Scientist: The target is aconitate hydratase from Bacillales.

Target sequence: MIKAEQRQLVHQYLLLELAVKSVQHDYRFAEQFKMKIVFVPLMDALLKDLRQDYFNLKRQLSQQHIRVVGWHRVDEYFSDVQIATAGNDVVLRYANQALKTQVEKLVIRYLDK

Starting binder sequence: MDFFDPNITLEELVRRFGSVENLIDFVRRVDPEFPFGVEGIDKSDEKILKALYRNAVEYLRRQ

Folding the sequences together gives this model.
Amino acid sequence: MIKAEQRQLVHQYLLLELAVKSVQHDYRFAEQFKMKIVFVPLMDALLKDLRQDYFNLKRQLSQQHIRVVGWHRVDEYFSDVQIATAGNDVVLRYANQALKTQVEKLVIRYLDK
Amino acid sequence: MDFFDPNITLEELVRRFGSVENLIDFVRRVDPEFPFGVEGIDKSDEKILKALYRNAVEYLRRQ
Repeated sequence: MIKAEQRQLVHQYLLLELAVKSVQHDYRFAEQFKMKIVFVPLMDALLKDLRQDYFNLKRQLSQQHIRVVGWHRVDEYFSDVQIATAGNDVVLRYANQALKTQVEKLVIRYLDK
Repeated sequence: MDFFDPNITLEELVRRFGSVENLIDFVRRVDPEFPFGVEGIDKSDEKILKALYRNAVEYLRRQ
């Protein structure tokens, strides 16, 4: 079992993981855009900032014996993530729509800095 | 049993809970230490709201 504070850290880490994957995927198309001279450096800076925070949180969670094992899509509405701890594994359930919305808000926040 | 009607309408859920916000508060309180799993859903999407309710009721039955 993990504490509420640890669940909050895990949540932030999961959003960063998804943000990095999503932005990295879209980065492959940035060189095809008419305004690539703007978007390629923008996405590079974004990925650098996201990855920095992602790895910092990963290290912090690892120091607390917390590791994300993986995701499992339950159905069209929900996904589960399995979390390894020093004790029993924990499963957290997310609404798929909630993940998408929160990841988008996270990325927007990084773009506004 | 009453909470397990797969064909329940959003109108009936709103009547029972008083508002969409109250329904969402019920769903959050199922695991008050992990409210993040439902944050940011479309409050006008009947399908997601019904799925959230069904999932919450099923979780409580397993307790």

Colleague: All structures and binding effects here are computed estimates that experiments would have to confirm.

Scientist: Does changing the binder's phenylalanine 4 to arginine, proline 35 to glycine and valine 38 to isoleucine sacrifice binding strength?

Colleague: No, predicted strength improves, and this becomes the working design. Loop position 4 and helix 3 position 35 make no steady target contact before or after, while nearby 38 still grazes target Ala98. The benefit may be indirect: binder Phe34 trades target Leu92 for Phe78 and Arg93, and binder Phe36 reaches target Arg7, although binder Ile41 leaves target Gln97.

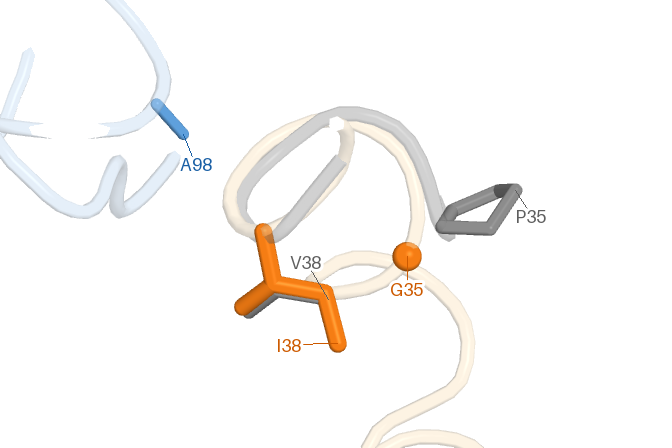
Valine 38 to isoleucine and proline 35 to glycine with target Ala98, showing old side chains in gray, new ones in orange and target residues in blue. Dashes in these pictures mark polar contacts in a single prediction; the description keeps to bonds found in a majority of the models.

Scientist: Do glutamate 39 to lysine and isoleucine 48 to methionine leave binding unchanged?

Colleague: Yes, predicted binding is about the same, so the working design stays. Loop position 39 keeps its backbone hydrogen bond to target Gln102 despite the charge reversal. In helix 4, Met48 extends beyond target Tyr77 to Phe78, Ala95 and Gln97, while binder Phe34 loses target Tyr94.

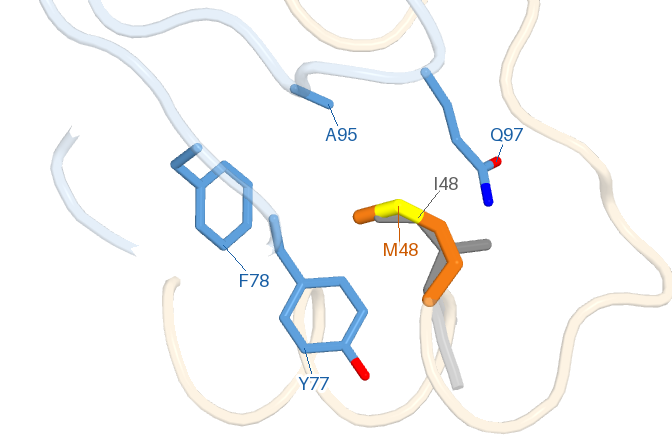
Isoleucine 48 to methionine with target Tyr77, Phe78, Ala95 and Gln97.

Scientist: Is a variant with glutamate 39 to glycine, aspartate 42 to valine and arginine 54 to methionine expected to keep, gain or lose binding?

Colleague: It is expected to lose a great deal. Both loop positions keep their backbone hydrogen bonds, but Gly39 no longer rests against target Gln102, and Val42 now leans on target Gln97. Position 54, in helix 4, stays off the interface. Glycine may loosen the loop, though the contacts hardly explain so large a drop.

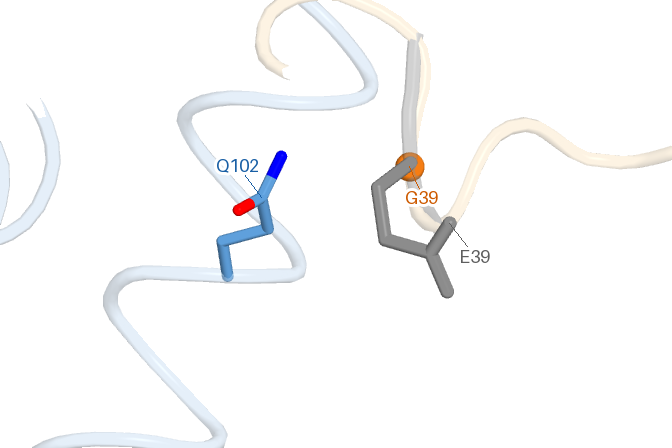
Glutamate 39 to glycine with target Gln102.

Scientist: Do glutamate 39 to glutamine and alanine 51 to leucine hurt binding?

Colleague: Yes, predicted binding suffers badly. Leu51, in helix 4, meets target Tyr77 and Phe78 as alanine does. However, binder positions 36 and 39 lose their backbone hydrogen bonds to target Gln102, and binder Asn55 loses its bond to target Arg93. The bulkier leucine may wedge the surfaces apart.

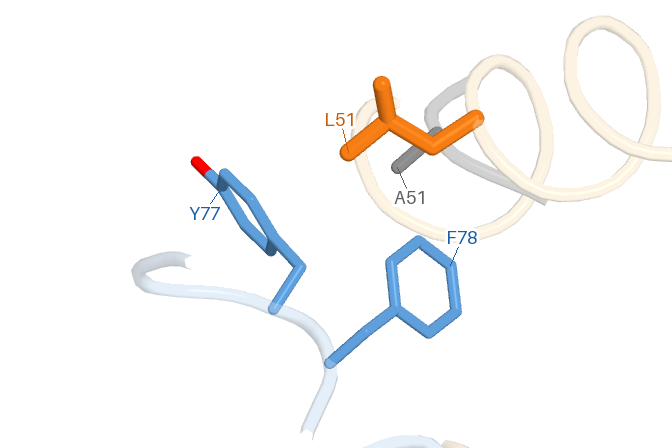
Alanine 51 to leucine with target Tyr77 and Phe78.

Scientist: Does binding get worse or better with phenylalanine 34 to tyrosine, phenylalanine 36 to isoleucine and arginine 54 to leucine?

Colleague: Far worse, by prediction. In helix 3, Tyr34 gives up phenylalanine's contacts with target Phe78, Arg93 and Tyr94, perhaps because the added hydroxyl fits poorly there. Ile36 loses target Gln8, and position 54 remains out of contact.

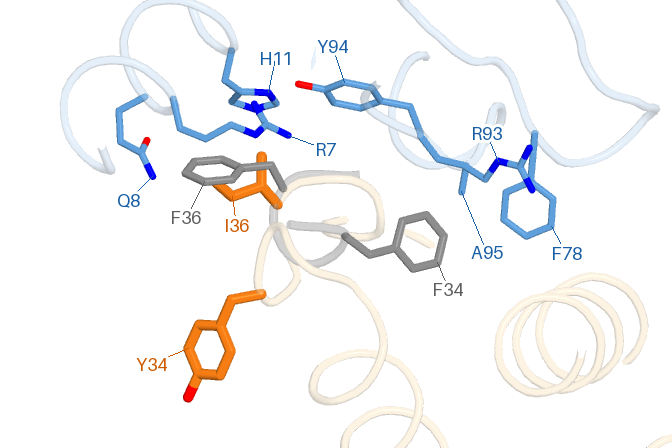
Phenylalanine 36 to isoleucine and phenylalanine 34 to tyrosine with target Arg7, Gln8, His11, Phe78, Arg93 and Tyr94.

Scientist: Do phenylalanine 36 to isoleucine, isoleucine 41 to leucine and isoleucine 48 to phenylalanine sacrifice strength?

Colleague: Yes, much of the predicted strength goes. Ile36 loses target Gln8 and the backbone bond to Gln102, while Leu41, in the loop, leaves target Ala98 and only brushes Gln97. Phe48 adds contact with target Phe78 and Ala95, apparently without compensating.

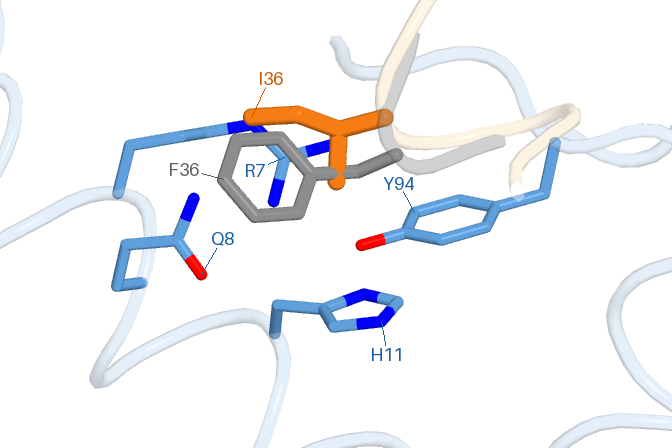
Phenylalanine 36 to isoleucine with target Arg7, Gln8, His11 and Tyr94.

Scientist: Do aspartate 42 to glutamate and arginine 54 to alanine leave binding unchanged?

Colleague: No, computed binding falls sharply. Position 54 still has no steady contact, but Glu42 loses the backbone bond to target Gln97. Hydrogen bonds from binder Gly40 to target Thr101 and binder Asp45 to target Gln97 also vanish. The charge at 42 is conserved, so the longer side chain may be disturbing the loop's shape.

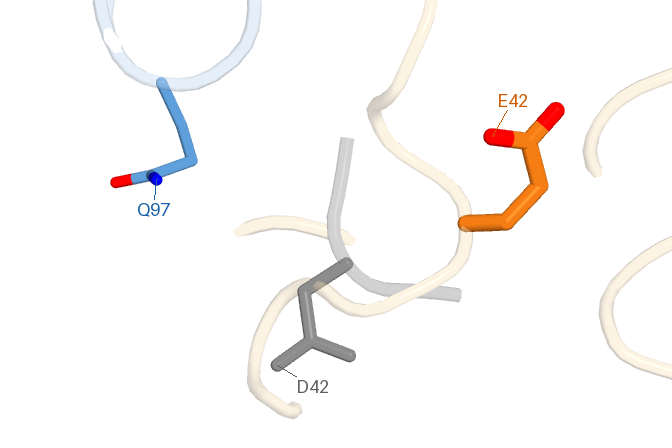
Aspartate 42 to glutamate with target Gln97.

Scientist: Should a variant with glutamate 33 to glutamine and leucine 52 to isoleucine keep, gain or lose binding?

Colleague: It is predicted to gain, and becomes the working design. In helix 3, Gln33 retains the backbone bond to target Arg7 and exchanges the salt bridge for another hydrogen bond and close packing. A neutral amide may suit that arginine well. Ile52, in helix 4, still lies against target Phe78, and either replacement could be responsible.

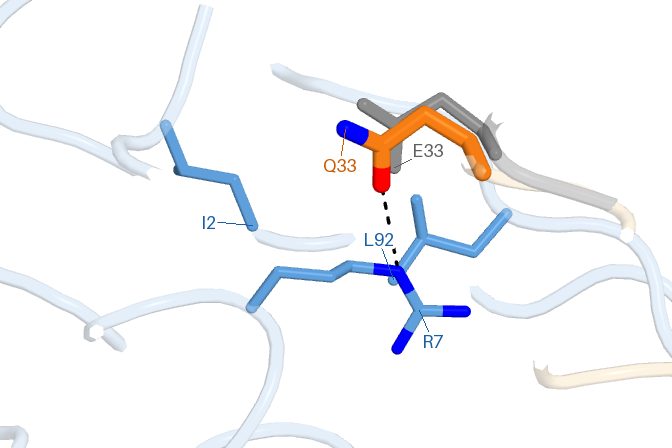
Glutamate 33 to glutamine with target Ile2, Arg7 and Leu92.

Scientist: Do phenylalanine 34 to valine, phenylalanine 36 to glutamate and glycine 40 to asparagine hurt binding?

Colleague: Yes, they are predicted to hurt. Val34 no longer reaches target Phe78. Glu36 forms a salt bridge with target Arg7 but loses Gln8, and binder Gln33 shifts from that arginine to target Val91 and Arg93. In the loop, Asn40 touches target Thr101, Gln102 and Lys105 but lacks glycine's backbone bond to Thr101.

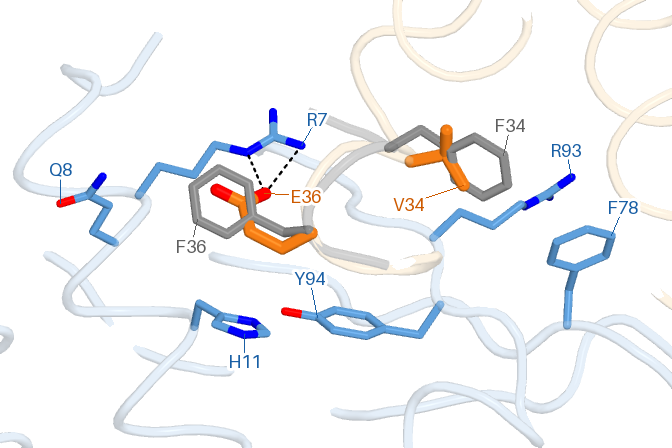
Phenylalanine 36 to glutamate and phenylalanine 34 to valine with target Arg7, Gln8, His11, Phe78 and Arg93.

Scientist: Is binding worse or better with glutamine 33 to threonine and isoleucine 48 to lysine?

Colleague: The prediction is far worse, with no reliable placement of the binder. Threonine may be too short to match glutamine's hold on target Arg7, and lysine brings charge where isoleucine meets target Tyr77 and Gln97, but there are no new contacts to check either idea against.

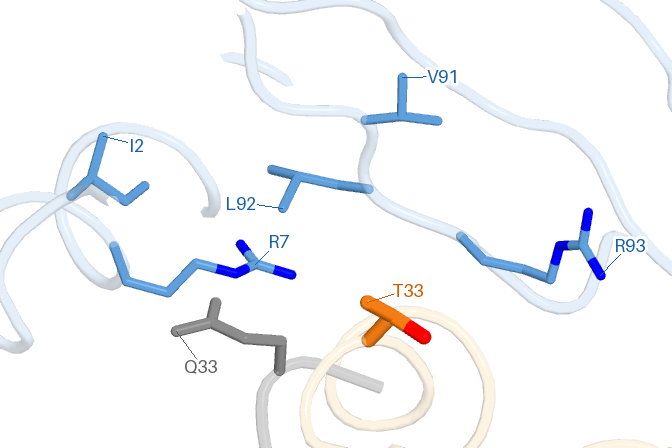
Glutamine 33 to threonine, overlaid on the working design's pose, with target Ile2, Arg7, Val91, Leu92 and Arg93.

Scientist: Do phenylalanine 34 to tryptophan, isoleucine 48 to serine and asparagine 55 to tryptophan sacrifice strength?

Colleague: Yes, the computed loss is large. Trp34 preserves contact with target Phe78 and Arg93, but little Ser48 only skims target Tyr77 and Gln97. Trp55, in helix 4, forfeits the hydrogen bond to target Arg93. The binder's loop also loses bonds from Gly40 and Asp45, suggesting that the disturbance spreads.

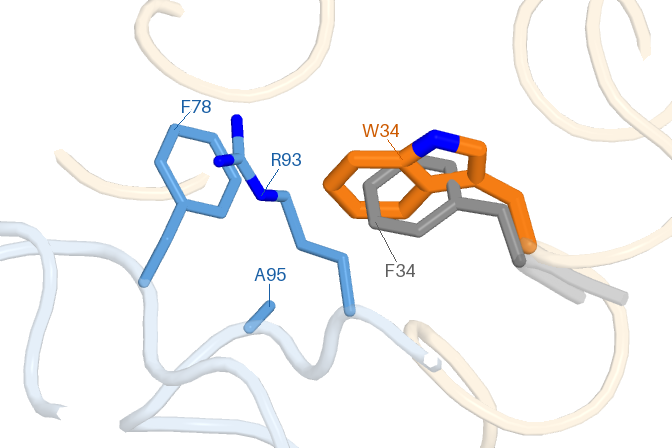
Phenylalanine 34 to tryptophan with target Phe78, Arg93 and Ala95.

Scientist: Do phenylalanine 36 to leucine, isoleucine 38 to valine and asparagine 55 to lysine leave binding unchanged?

Colleague: No, modelled binding drops steeply, although Leu36 and Val38 keep their predecessors' contacts. Lys55 lies against target Arg93 without the hydrogen bond, possibly bringing like charges too close. Binder Gln33 also retains only its backbone bond to target Arg7.

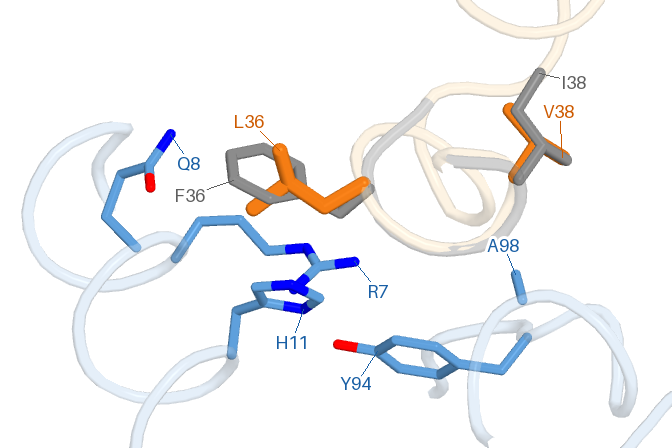
Phenylalanine 36 to leucine and isoleucine 38 to valine with target Arg7, Gln8, His11 and Ala98.

Scientist: Would alanine 51 to leucine with isoleucine 52 to tryptophan keep, gain or lose binding?

Colleague: A heavy loss is expected, and no dependable bound arrangement emerges. In the working design, both positions sit against target Phe78, with Ala51 also meeting target Tyr77. Enlarging both plausibly overcrowds this aromatic patch.

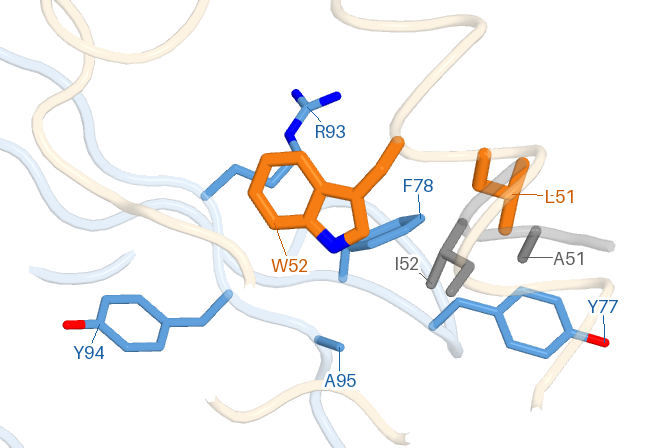
Isoleucine 52 to tryptophan and alanine 51 to leucine with target Tyr77, Phe78 and Arg93.

Scientist: Do isoleucine 38 to valine and glycine 40 to valine hurt binding?

Colleague: Yes, severely in the prediction. Position 38 still grazes target Ala98, while Val40 presses against target Ala98, Thr101 and Gln102 in place of glycine's backbone bond. Binder Phe36, Gly37 and Glu39 lose their backbone bonds too. A side chain at 40 may keep the main chain from approaching closely.

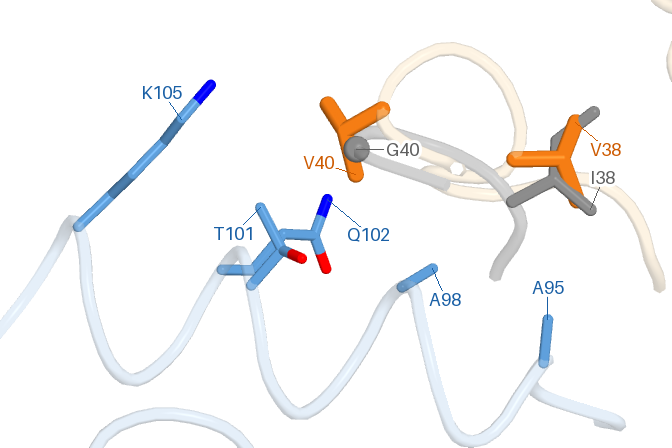
Glycine 40 to valine and isoleucine 38 to valine with target Ala95, Ala98, Thr101 and Gln102.

Scientist: Does binding get worse or better with valine 27 to leucine and phenylalanine 36 to isoleucine?

Colleague: Much worse, as computed. Ile36 keeps target Arg7 and His11 but loses Gln8 and the backbone bond to Gln102, suggesting that a branched chain substitutes poorly for the flat ring. Position 27, in helix 2, stays off the target, though it could affect the binder's fold.

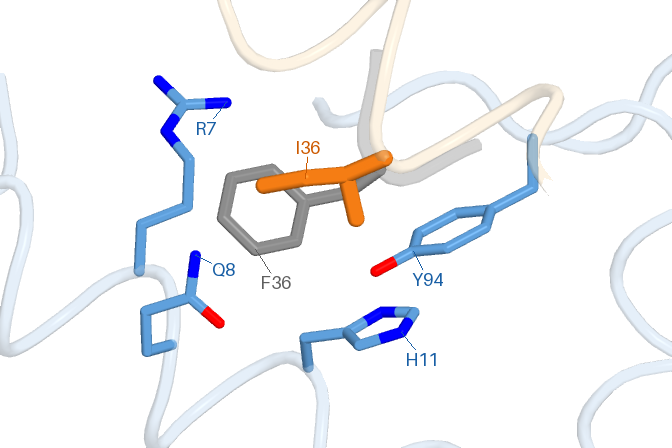
Phenylalanine 36 to isoleucine with target Arg7, Gln8, His11 and Tyr94.

Scientist: Do glutamine 33 to glutamate and phenylalanine 36 to alanine sacrifice strength?

Colleague: Yes, predicted strength declines. Glu33 holds target Arg7 only through the backbone bond, without recovering the earlier salt bridge. Ala36 keeps target His11 and the bond to Gln102, but seems too small to reach Arg7 and Gln8.

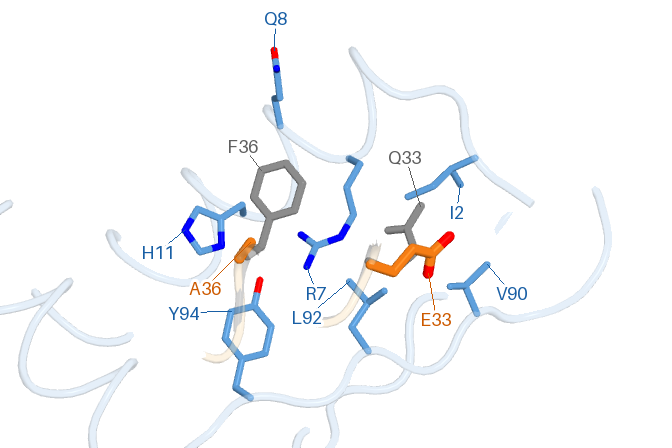
Phenylalanine 36 to alanine and glutamine 33 to glutamate with target Arg7, Gln8 and His11.

Scientist: Do arginine 16 to glutamate, phenylalanine 36 to lysine and isoleucine 48 to threonine leave binding unchanged?

Colleague: No, predicted binding goes far down. Position 16, in helix 1, has no steady target contact either way. Lys36 swaps packing against target Gln8 for a hydrogen bond, but its charge may sit poorly beside target Arg7. The smaller, more polar Thr48 scarcely reaches target Tyr77 and Gln97.

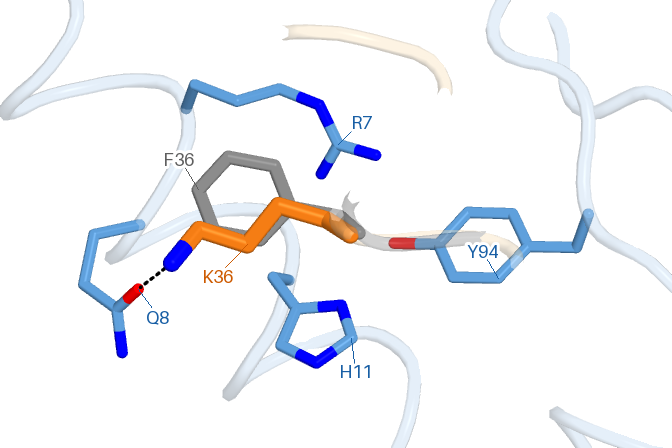
Phenylalanine 36 to lysine with target Arg7, Gln8, His11 and Tyr94.

Scientist: Is a variant with isoleucine 38 to tryptophan, glycine 40 to alanine and alanine 51 to valine likely to keep, gain or lose binding?

Colleague: It is predicted to lose heavily, and its position on the target is uncertain. The replacements add bulk near target Ala98, Thr101 and the Tyr77 and Phe78 rings, respectively. Crowding is plausible, but no contacts are available to confirm it.

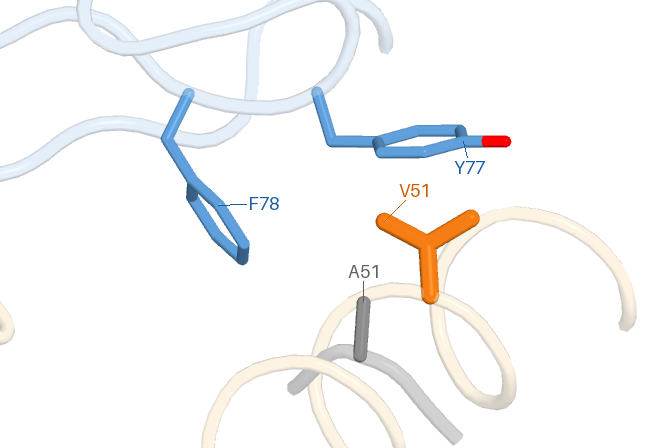
Alanine 51 to valine with target Tyr77 and Phe78.

Scientist: Do phenylalanine 34 to leucine, glutamate 39 to methionine and glycine 40 to valine hurt binding?

Colleague: Yes, the modelled harm is large. Leu34 keeps target Arg93 but loses Phe78, which binder Ala51 also leaves. Met39 and Val40 touch the target helix without the backbone bonds to its Gln102 and Thr101, again suggesting that packing cannot replace the loop's close fit.

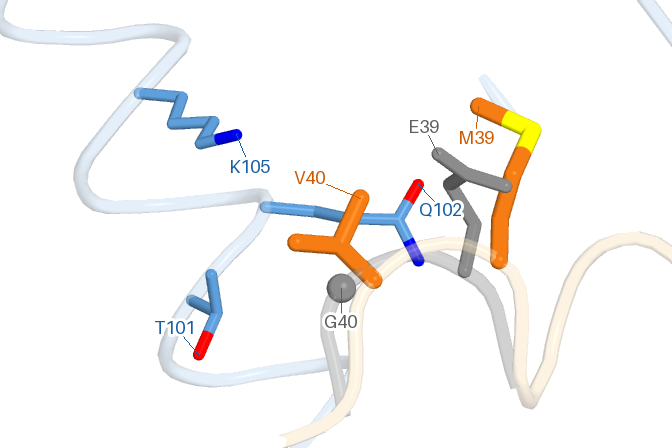
Glycine 40 to valine and glutamate 39 to methionine with target Thr101, Gln102 and Lys105.

Scientist: Which design is best overall?

Colleague: The working design, which carries phenylalanine 4 to arginine, glutamate 33 to glutamine, proline 35 to glycine, valine 38 to isoleucine and leucine 52 to isoleucine. It is predicted to bind far better than the start, with a confidently modelled interface.

Final sequence: MDFRDPNITLEELVRRFGSVENLIDFVRRVDPQFGFGIEGIDKSDEKILKAIYRNAVEYLRRQ

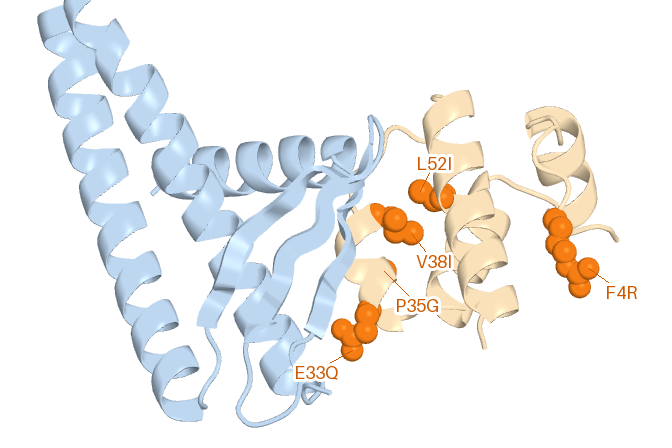
The final complex, with the target in pale blue, the binder in pale orange and side chains that differ from the start as orange spheres.

Scientist: What does this target want from a binder?

Colleague: The replacements come in groups, so individual preferences are inferences. In helix 3, the predictions favor neutral, hydrogen-bonding Gln33 beside target Arg7, the Phe34 ring against target Phe78 and Arg93, and the Phe36 ring across target Arg7, Gln8 and His11.

They also favor a close backbone fit, with binder Gly37 bonding to target Ala95, Phe36 and Glu39 to target Gln102, Gly40 to target Thr101, and Asp42 to target Gln97. Glycine at 40 and aspartate at 42 look worth keeping, whereas 39 appears to tolerate lysine.

In helix 4, target Tyr77 and Phe78 seem best served by isoleucine or methionine at 48, small alanine at 51 and isoleucine at 52, with binder Asn55 bonding to target Arg93. The predictions disfavor added bulk at binder positions 40 and 51, polar side chains at 48, and giving up phenylalanine at 34 or 36.